Substitutions in a minibinder against a TetR family regulator

The target, a TetR family transcriptional regulator from Actinomycetes: MESKGRRRAPGMSPRQRREMIVRTALPLVAEHGTAVTTGQIARAAGIGEATIFRVFADKDELLDACVAEALRPDHVLAEIEAIPLDQPLAGRLAEASEAIEAYLGRMGMVVGALHATGRAGNRRVPGPGEGEGRGAAPDRDASMDRTRDAIAELFEPERDRLRLPPGQLASLFMGLAFTRARPPAGPSESGPTMAEYLDVFLHGALKEETAE

The starting design, a 75-residue minibinder: SRRKRRRLEILAEIMGALLAYLEAYKINSLEEIAKITDPEERARAERRYEEYVAAFKNVFGRAAEKMLKEILEED

The site is mostly helical, with a hydrophobic patch formed by target Leu172, Leu176, Tyr197, Val200 and Phe201 and bordered by Arg163, Glu196, Asp199 and Glu208. The binder lays two helices across it. All structures and outcomes here are computed, so the labels reflect predicted interface scores, not measured affinities. Each step modifies the parent, meaning the best design so far, and is compared with it.

Step 1. R7Q is far inferior to the parent by the score. Arg7, on the binder's first helix, forms a salt bridge with target Asp199. Glutamine is polar but cannot supply the positive charge, which may be the problem, though the variant has no reliable pose to inspect.

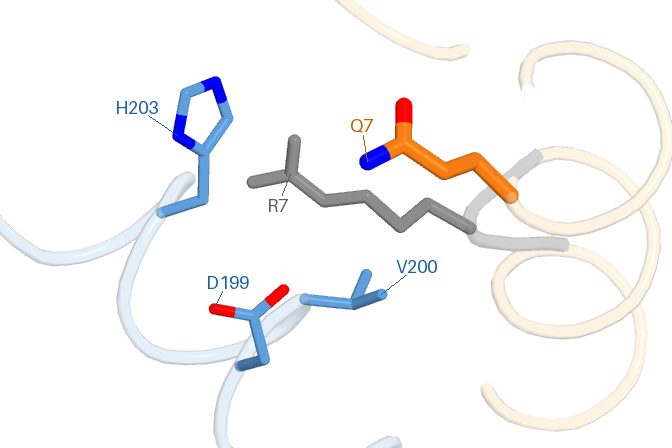
R7Q beside target Asp199, Val200 and His203, with the old side chain gray, the new one orange and target residues blue. In every panel, a dashed line is a polar contact in that particular model; the text goes by what most predictions agree on, which may be fewer bonds.

Step 2. L11F, E23D and R48K together give a far inferior score. In the parent, Leu11 rests on target Val200, Glu23 has no steady partner, and Arg48 on the second helix pairs with target Asp141. Each substitution preserves charge or hydrophobic character while changing size, yet the binder can no longer be placed with confidence. The blame cannot be divided among them.

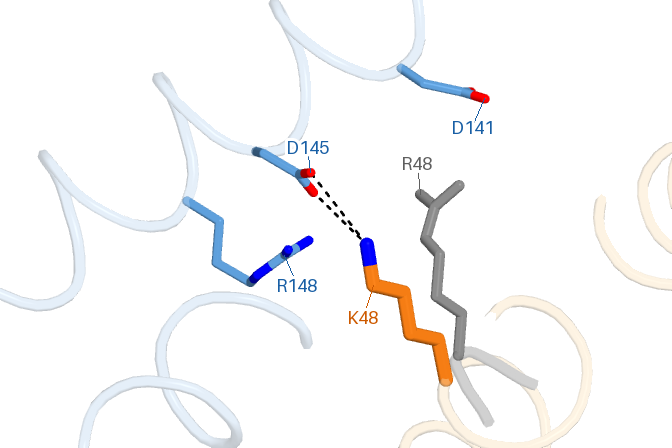
R48K with target Asp141, Asp145 and Arg148.

Step 3. By the score, R48S is greatly inferior. The short, neutral serine loses the salt bridge to target Asp141 and finds no replacement. The pose shifts: binder Phe60 gains target Leu172, but binder Tyr21 leaves target Leu176, and binder Tyr25 stops packing against target Ser171 and Met174. The arginine may therefore help orient this parent.

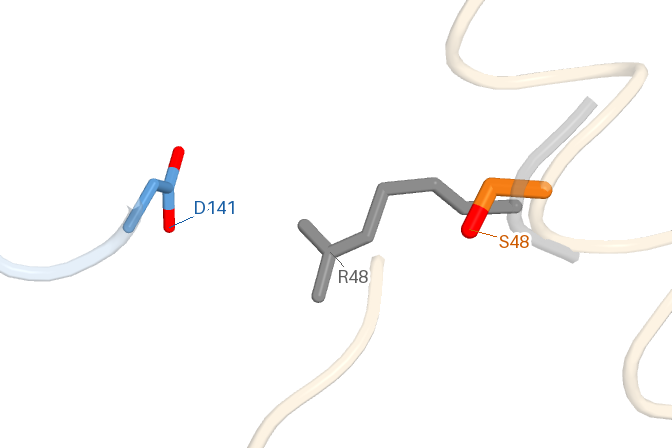
R48S with target Asp141.

Step 4. Combining R7H, Y25F and V59M yields a far inferior design. The parent's Arg7 pairs with target Asp199, its Tyr25 hydrogen-bonds to target Ser171, and its Val59 nestles among target Leu164, Leu172, Phe201, Gly204 and Ala205. No dependable pose emerges, leaving the lost charge, the missing hydroxyl and crowding by methionine all as possible causes.

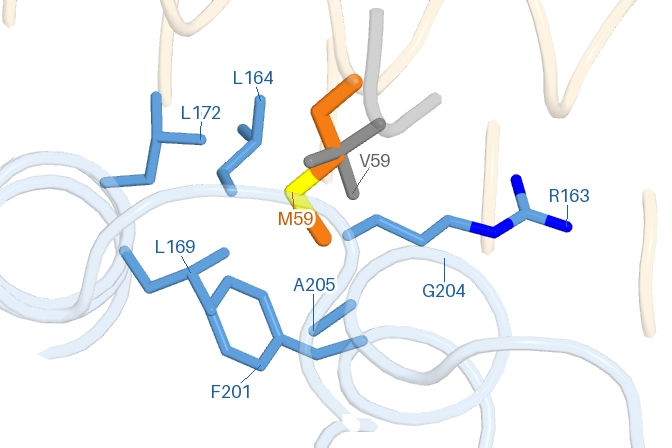
V59M among target Leu164, Leu172, Phe201, Gly204 and Ala205.

Step 5. E13R scores as inferior to the parent. This first-helix position lies against target Pro192 whether it holds glutamate or arginine. The charge reverses while the packing persists, so the contacts do not explain the decline.

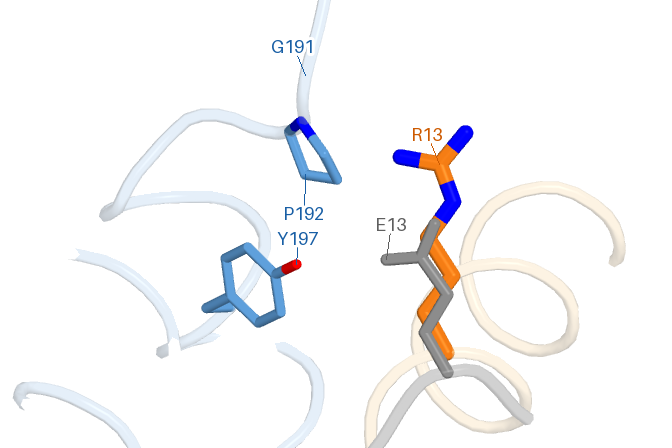
E13R near target Gly191, Pro192 and Tyr197.

Step 6. With E32W, V59I and A63R, the score is far inferior. The parent's Glu32 has no steady contact, its Val59 fills a hydrophobic recess, and its Ala63 grazes target Val200, His203 and Gly204. Enlarging the two second-helix residues could hold that helix off the surface, but the variant's placement is uncertain and no substitution is isolated.

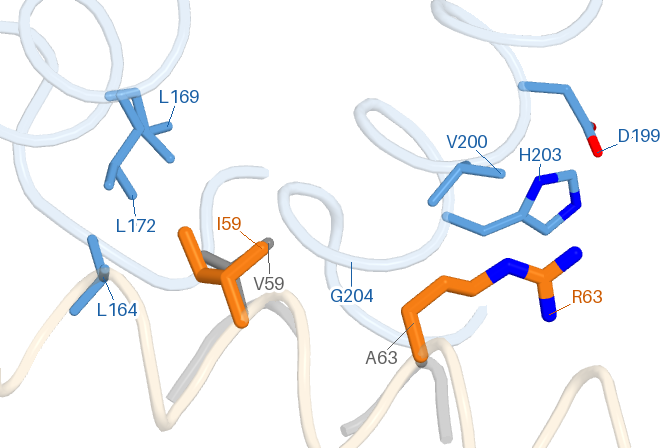
V59I and A63R with target Leu164, Leu172, Val200, His203 and Gly204.

Step 7. R7K proves inferior by a wide margin. Lysine retains the charge that binder Arg7 offers target Asp199, yet no trustworthy pose results. Taken with the glutamine variant, this suggests that the starting design depends on arginine's reach or hydrogen-bonding geometry, since charge alone does not suffice.

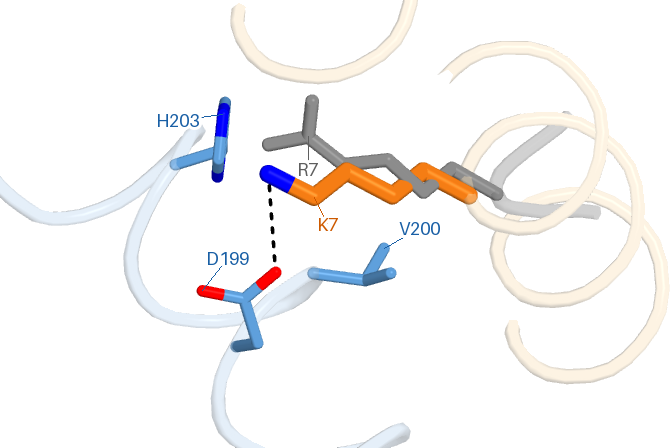
R7K beside target Asp199, Val200 and His203.

Step 8. The score rates E23Q far inferior. Binder Glu23, on the first helix, has no lasting target contact, but exchanging its carboxylate for an amide leaves the docking unresolved. The contacts offer no explanation, and the starting design remains the parent.

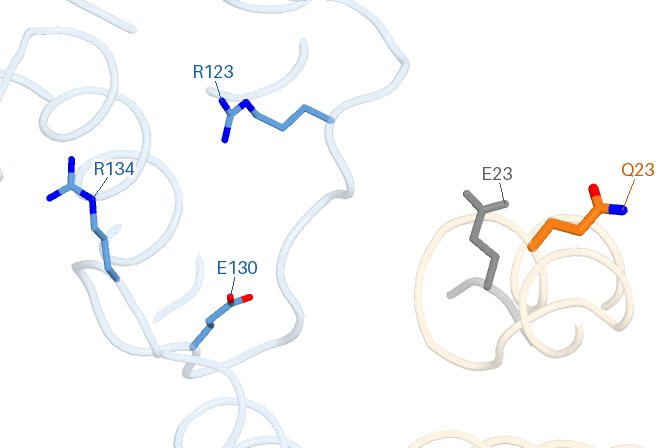
E23Q with target Arg123, Glu130 and Arg134.

Step 9. L19A is superior by the score and is carried forward. Neither leucine nor alanine at this first-helix position touches the target consistently. On the other helix, binder Lys66 gains a hydrogen bond to the backbone of target Leu206. Any benefit is presumably indirect, perhaps because the smaller, helix-friendly alanine lets the binder settle differently.

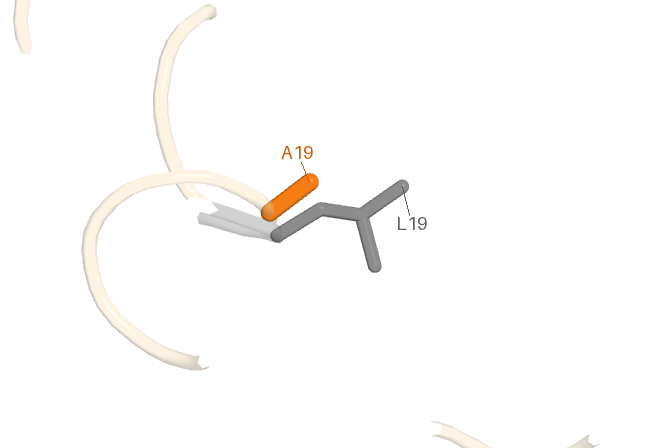
L19A, with no target residue near enough to be drawn.

Step 10. A17P, A24E and N58Y produce a superior design, and all three pass into the new parent. Binder Pro17 brushes target Thr179 and Tyr197, where alanine had no steady contact. Binder position 24 trades packing on target Phe178 for a salt bridge with target Arg182. Binder Tyr58 replaces asparagine's hydrogen bond to target Arg163 with packing, for which an aromatic ring is well suited, and keeps contact with target Leu164.

The pose also moves, possibly because proline tends to bend a helix. Binder Ile14 gains target Pro192 and Glu196, and binder Leu18 gains target Leu176. Binder Ile10 leaves target Tyr197, and binder Arg6 and Arg7 lose their salt bridges, so the pairing with target Asp199 appears dispensable in this arrangement. No single substitution can take the credit.

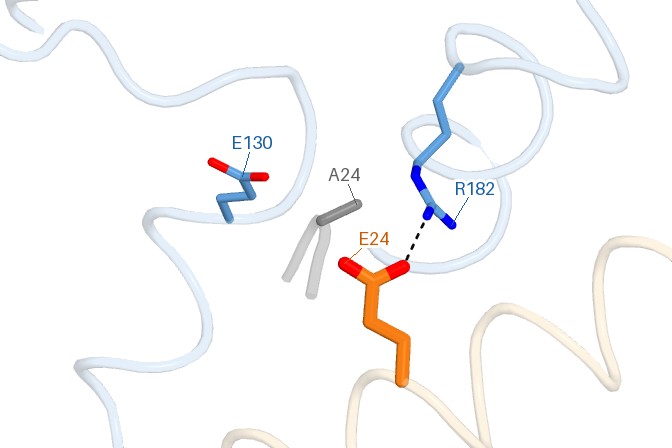
A24E with target Glu130 and Arg182, the old binder laid onto the new pose.

Step 11. I14M is far inferior to this parent by the score. Binder Ile14 packs against target Pro192, Glu196, Tyr197 and Val200; methionine keeps the last two and reaches target Leu176. The binder shifts, restoring its Arg6 and Arg7 salt bridges but pulling its Val59 away from target Leu164 and Phe201. Branched isoleucine may seat the helices better than flexible methionine, and the recovered charge pairs evidently do not compensate.

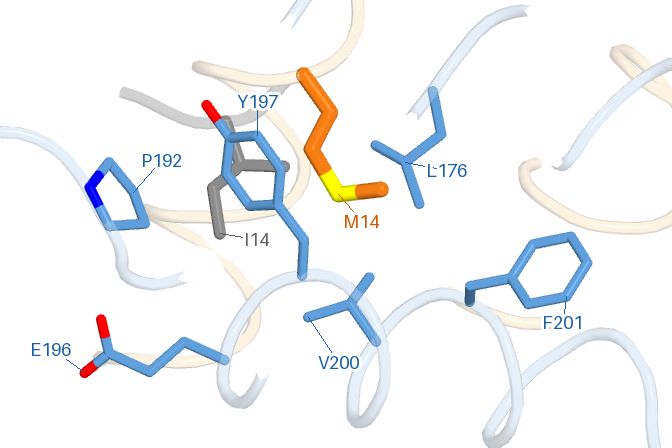
I14M among target Leu176, Pro192, Glu196, Tyr197 and Val200.

Step 12. E41M leaves the score essentially level and is not kept. Binder Glu41, on the second helix, has no steady partner, and methionine only skims target Arg134 and Gly135. Such a glancing contact probably buries too little surface to matter.

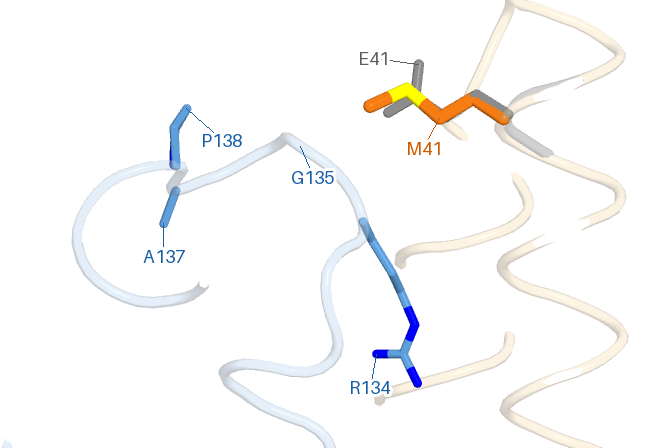
E41M near target Arg134, Gly135, Ala137 and Pro138.

Step 13. A variant carrying L11Y, Y52R and R62K comes out inferior. Binder position 11 loses its faint contact with target Val200. Binder Arg52 still meets target Ser171, but gives up tyrosine's packing on target Leu172 and brings a like charge near target Arg148. Binder Lys62 stays beside target Arg163 without arginine's salt bridge to target Glu208. Lost hydrophobic cover and poorer charge matching could both contribute.

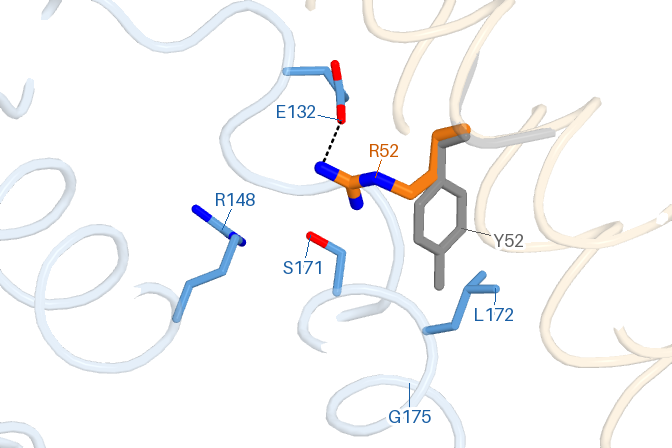
Y52R with target Arg148, Ser171 and Leu172.

Step 14. L11K, L18H and F60L make the design greatly inferior by the score. In the parent, Leu11 grazes target Val200, Leu18 covers target Leu176 and Thr179, and Phe60 meets target Leu176 and Phe201. More polar residues on one helix and a smaller one on the other plausibly suit this hydrophobic patch poorly, although no convincing pose is available to confirm it.

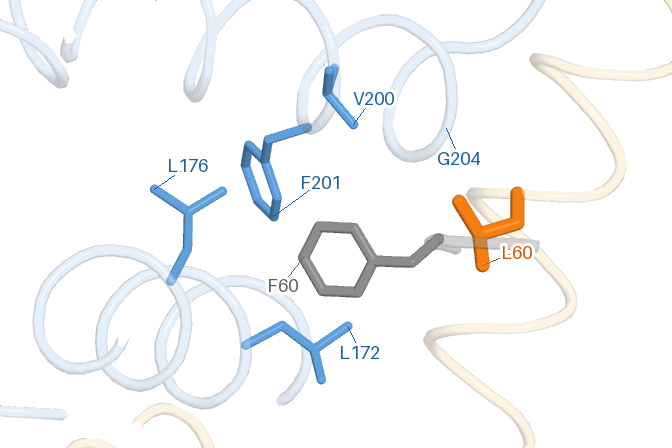
F60L with target Leu172, Leu176, Val200 and Phe201, the variant laid onto the earlier design's pose.

Step 15. For I14F, P17W and Y58S, the score is inferior to the parent's. Binder Phe14 loses isoleucine's contact with target Glu196, while binder Trp17 packs against target Leu176, Thr179 and Arg180. Binder Ser58 hydrogen-bonds to target Arg163 but lacks tyrosine's packing. The binder's Ile10, Glu13 and Leu18 each lose a contact, suggesting that the larger rings displace their neighbours, though the serine may share responsibility.

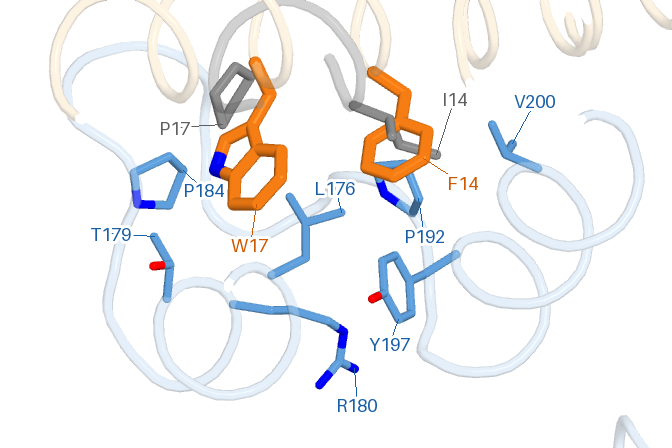
I14F and P17W with target Leu176, Thr179, Arg180, Pro192 and Tyr197.

Step 16. E13P, Y52L and M67F are jointly far inferior by the score. Each binder position keeps its target partners: 13 with Pro192, 52 with Ser171 and Leu172, and 67 with Val200 and His203. Elsewhere, binder Glu32 gains target Glu132, but binder Phe60 leaves target Leu176 and binder Glu70 loses its hydrogen bond to target His203. Helix strain from another proline or an altered fit may contribute, but the contacts hardly explain so large a drop.

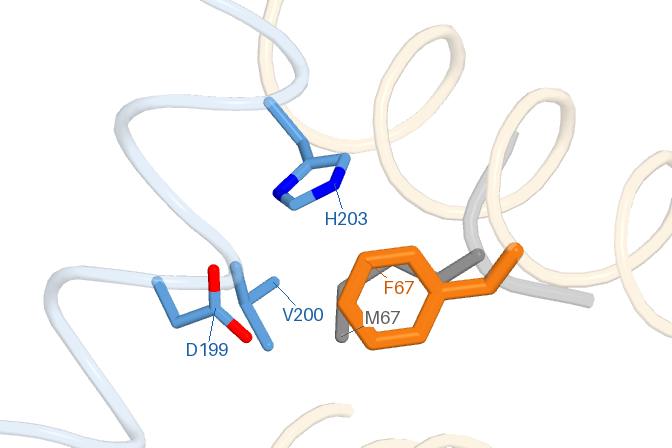
M67F beside target Asp199, Val200 and His203.

The best design is the one from step 10, carrying A17P, L19A, A24E and N58Y. It is far superior to the start by the score, and its interface is predicted with confidence.

The final sequence: SRRKRRRLEILAEIMGPLAAYLEEYKINSLEEIAKITDPEERARAERRYEEYVAAFKYVFGRAAEKMLKEILEED

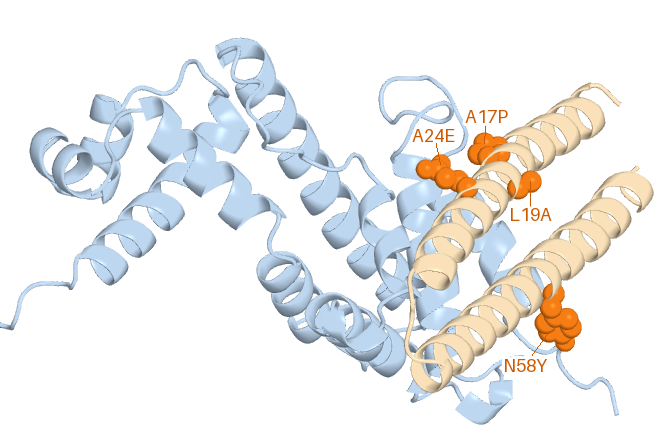
The final complex, with the target pale blue, the binder pale orange and side chains that differ from the start as orange spheres.

The predictions favor a closely fitted hydrophobic face spanning both binder helices. On the first, branched Ile14 covers target Tyr197 and Val200, Leu18 covers target Leu176, and aromatic Tyr21 lies on target Gly175, Phe178 and Thr179. On the second, aromatic Tyr52 and Phe56 meet target Leu172, compact Val59 and aromatic Phe60 meet target Phe201, and small Ala63 joins Met67 against target Val200 and His203.

Around that face, the favored design pairs Glu24 with target Arg182, Arg62 and Lys66 with target Glu208, and Glu70 with target His203, while Tyr58 rests on target Arg163. Binder Ala19 is supported on its own, whereas Pro17, Glu24 and Tyr58 are supported only as a group.

The predictions disfavor methionine at binder position 14 and, in the starting design, the tested replacements of Arg7, Glu13, Glu23 and Arg48. More tentatively, because the evidence comes from combined substitutions, they argue against extra bulk at binder positions 59 and 63, polar residues over the hydrophobic patch, and a positive charge facing target Arg148.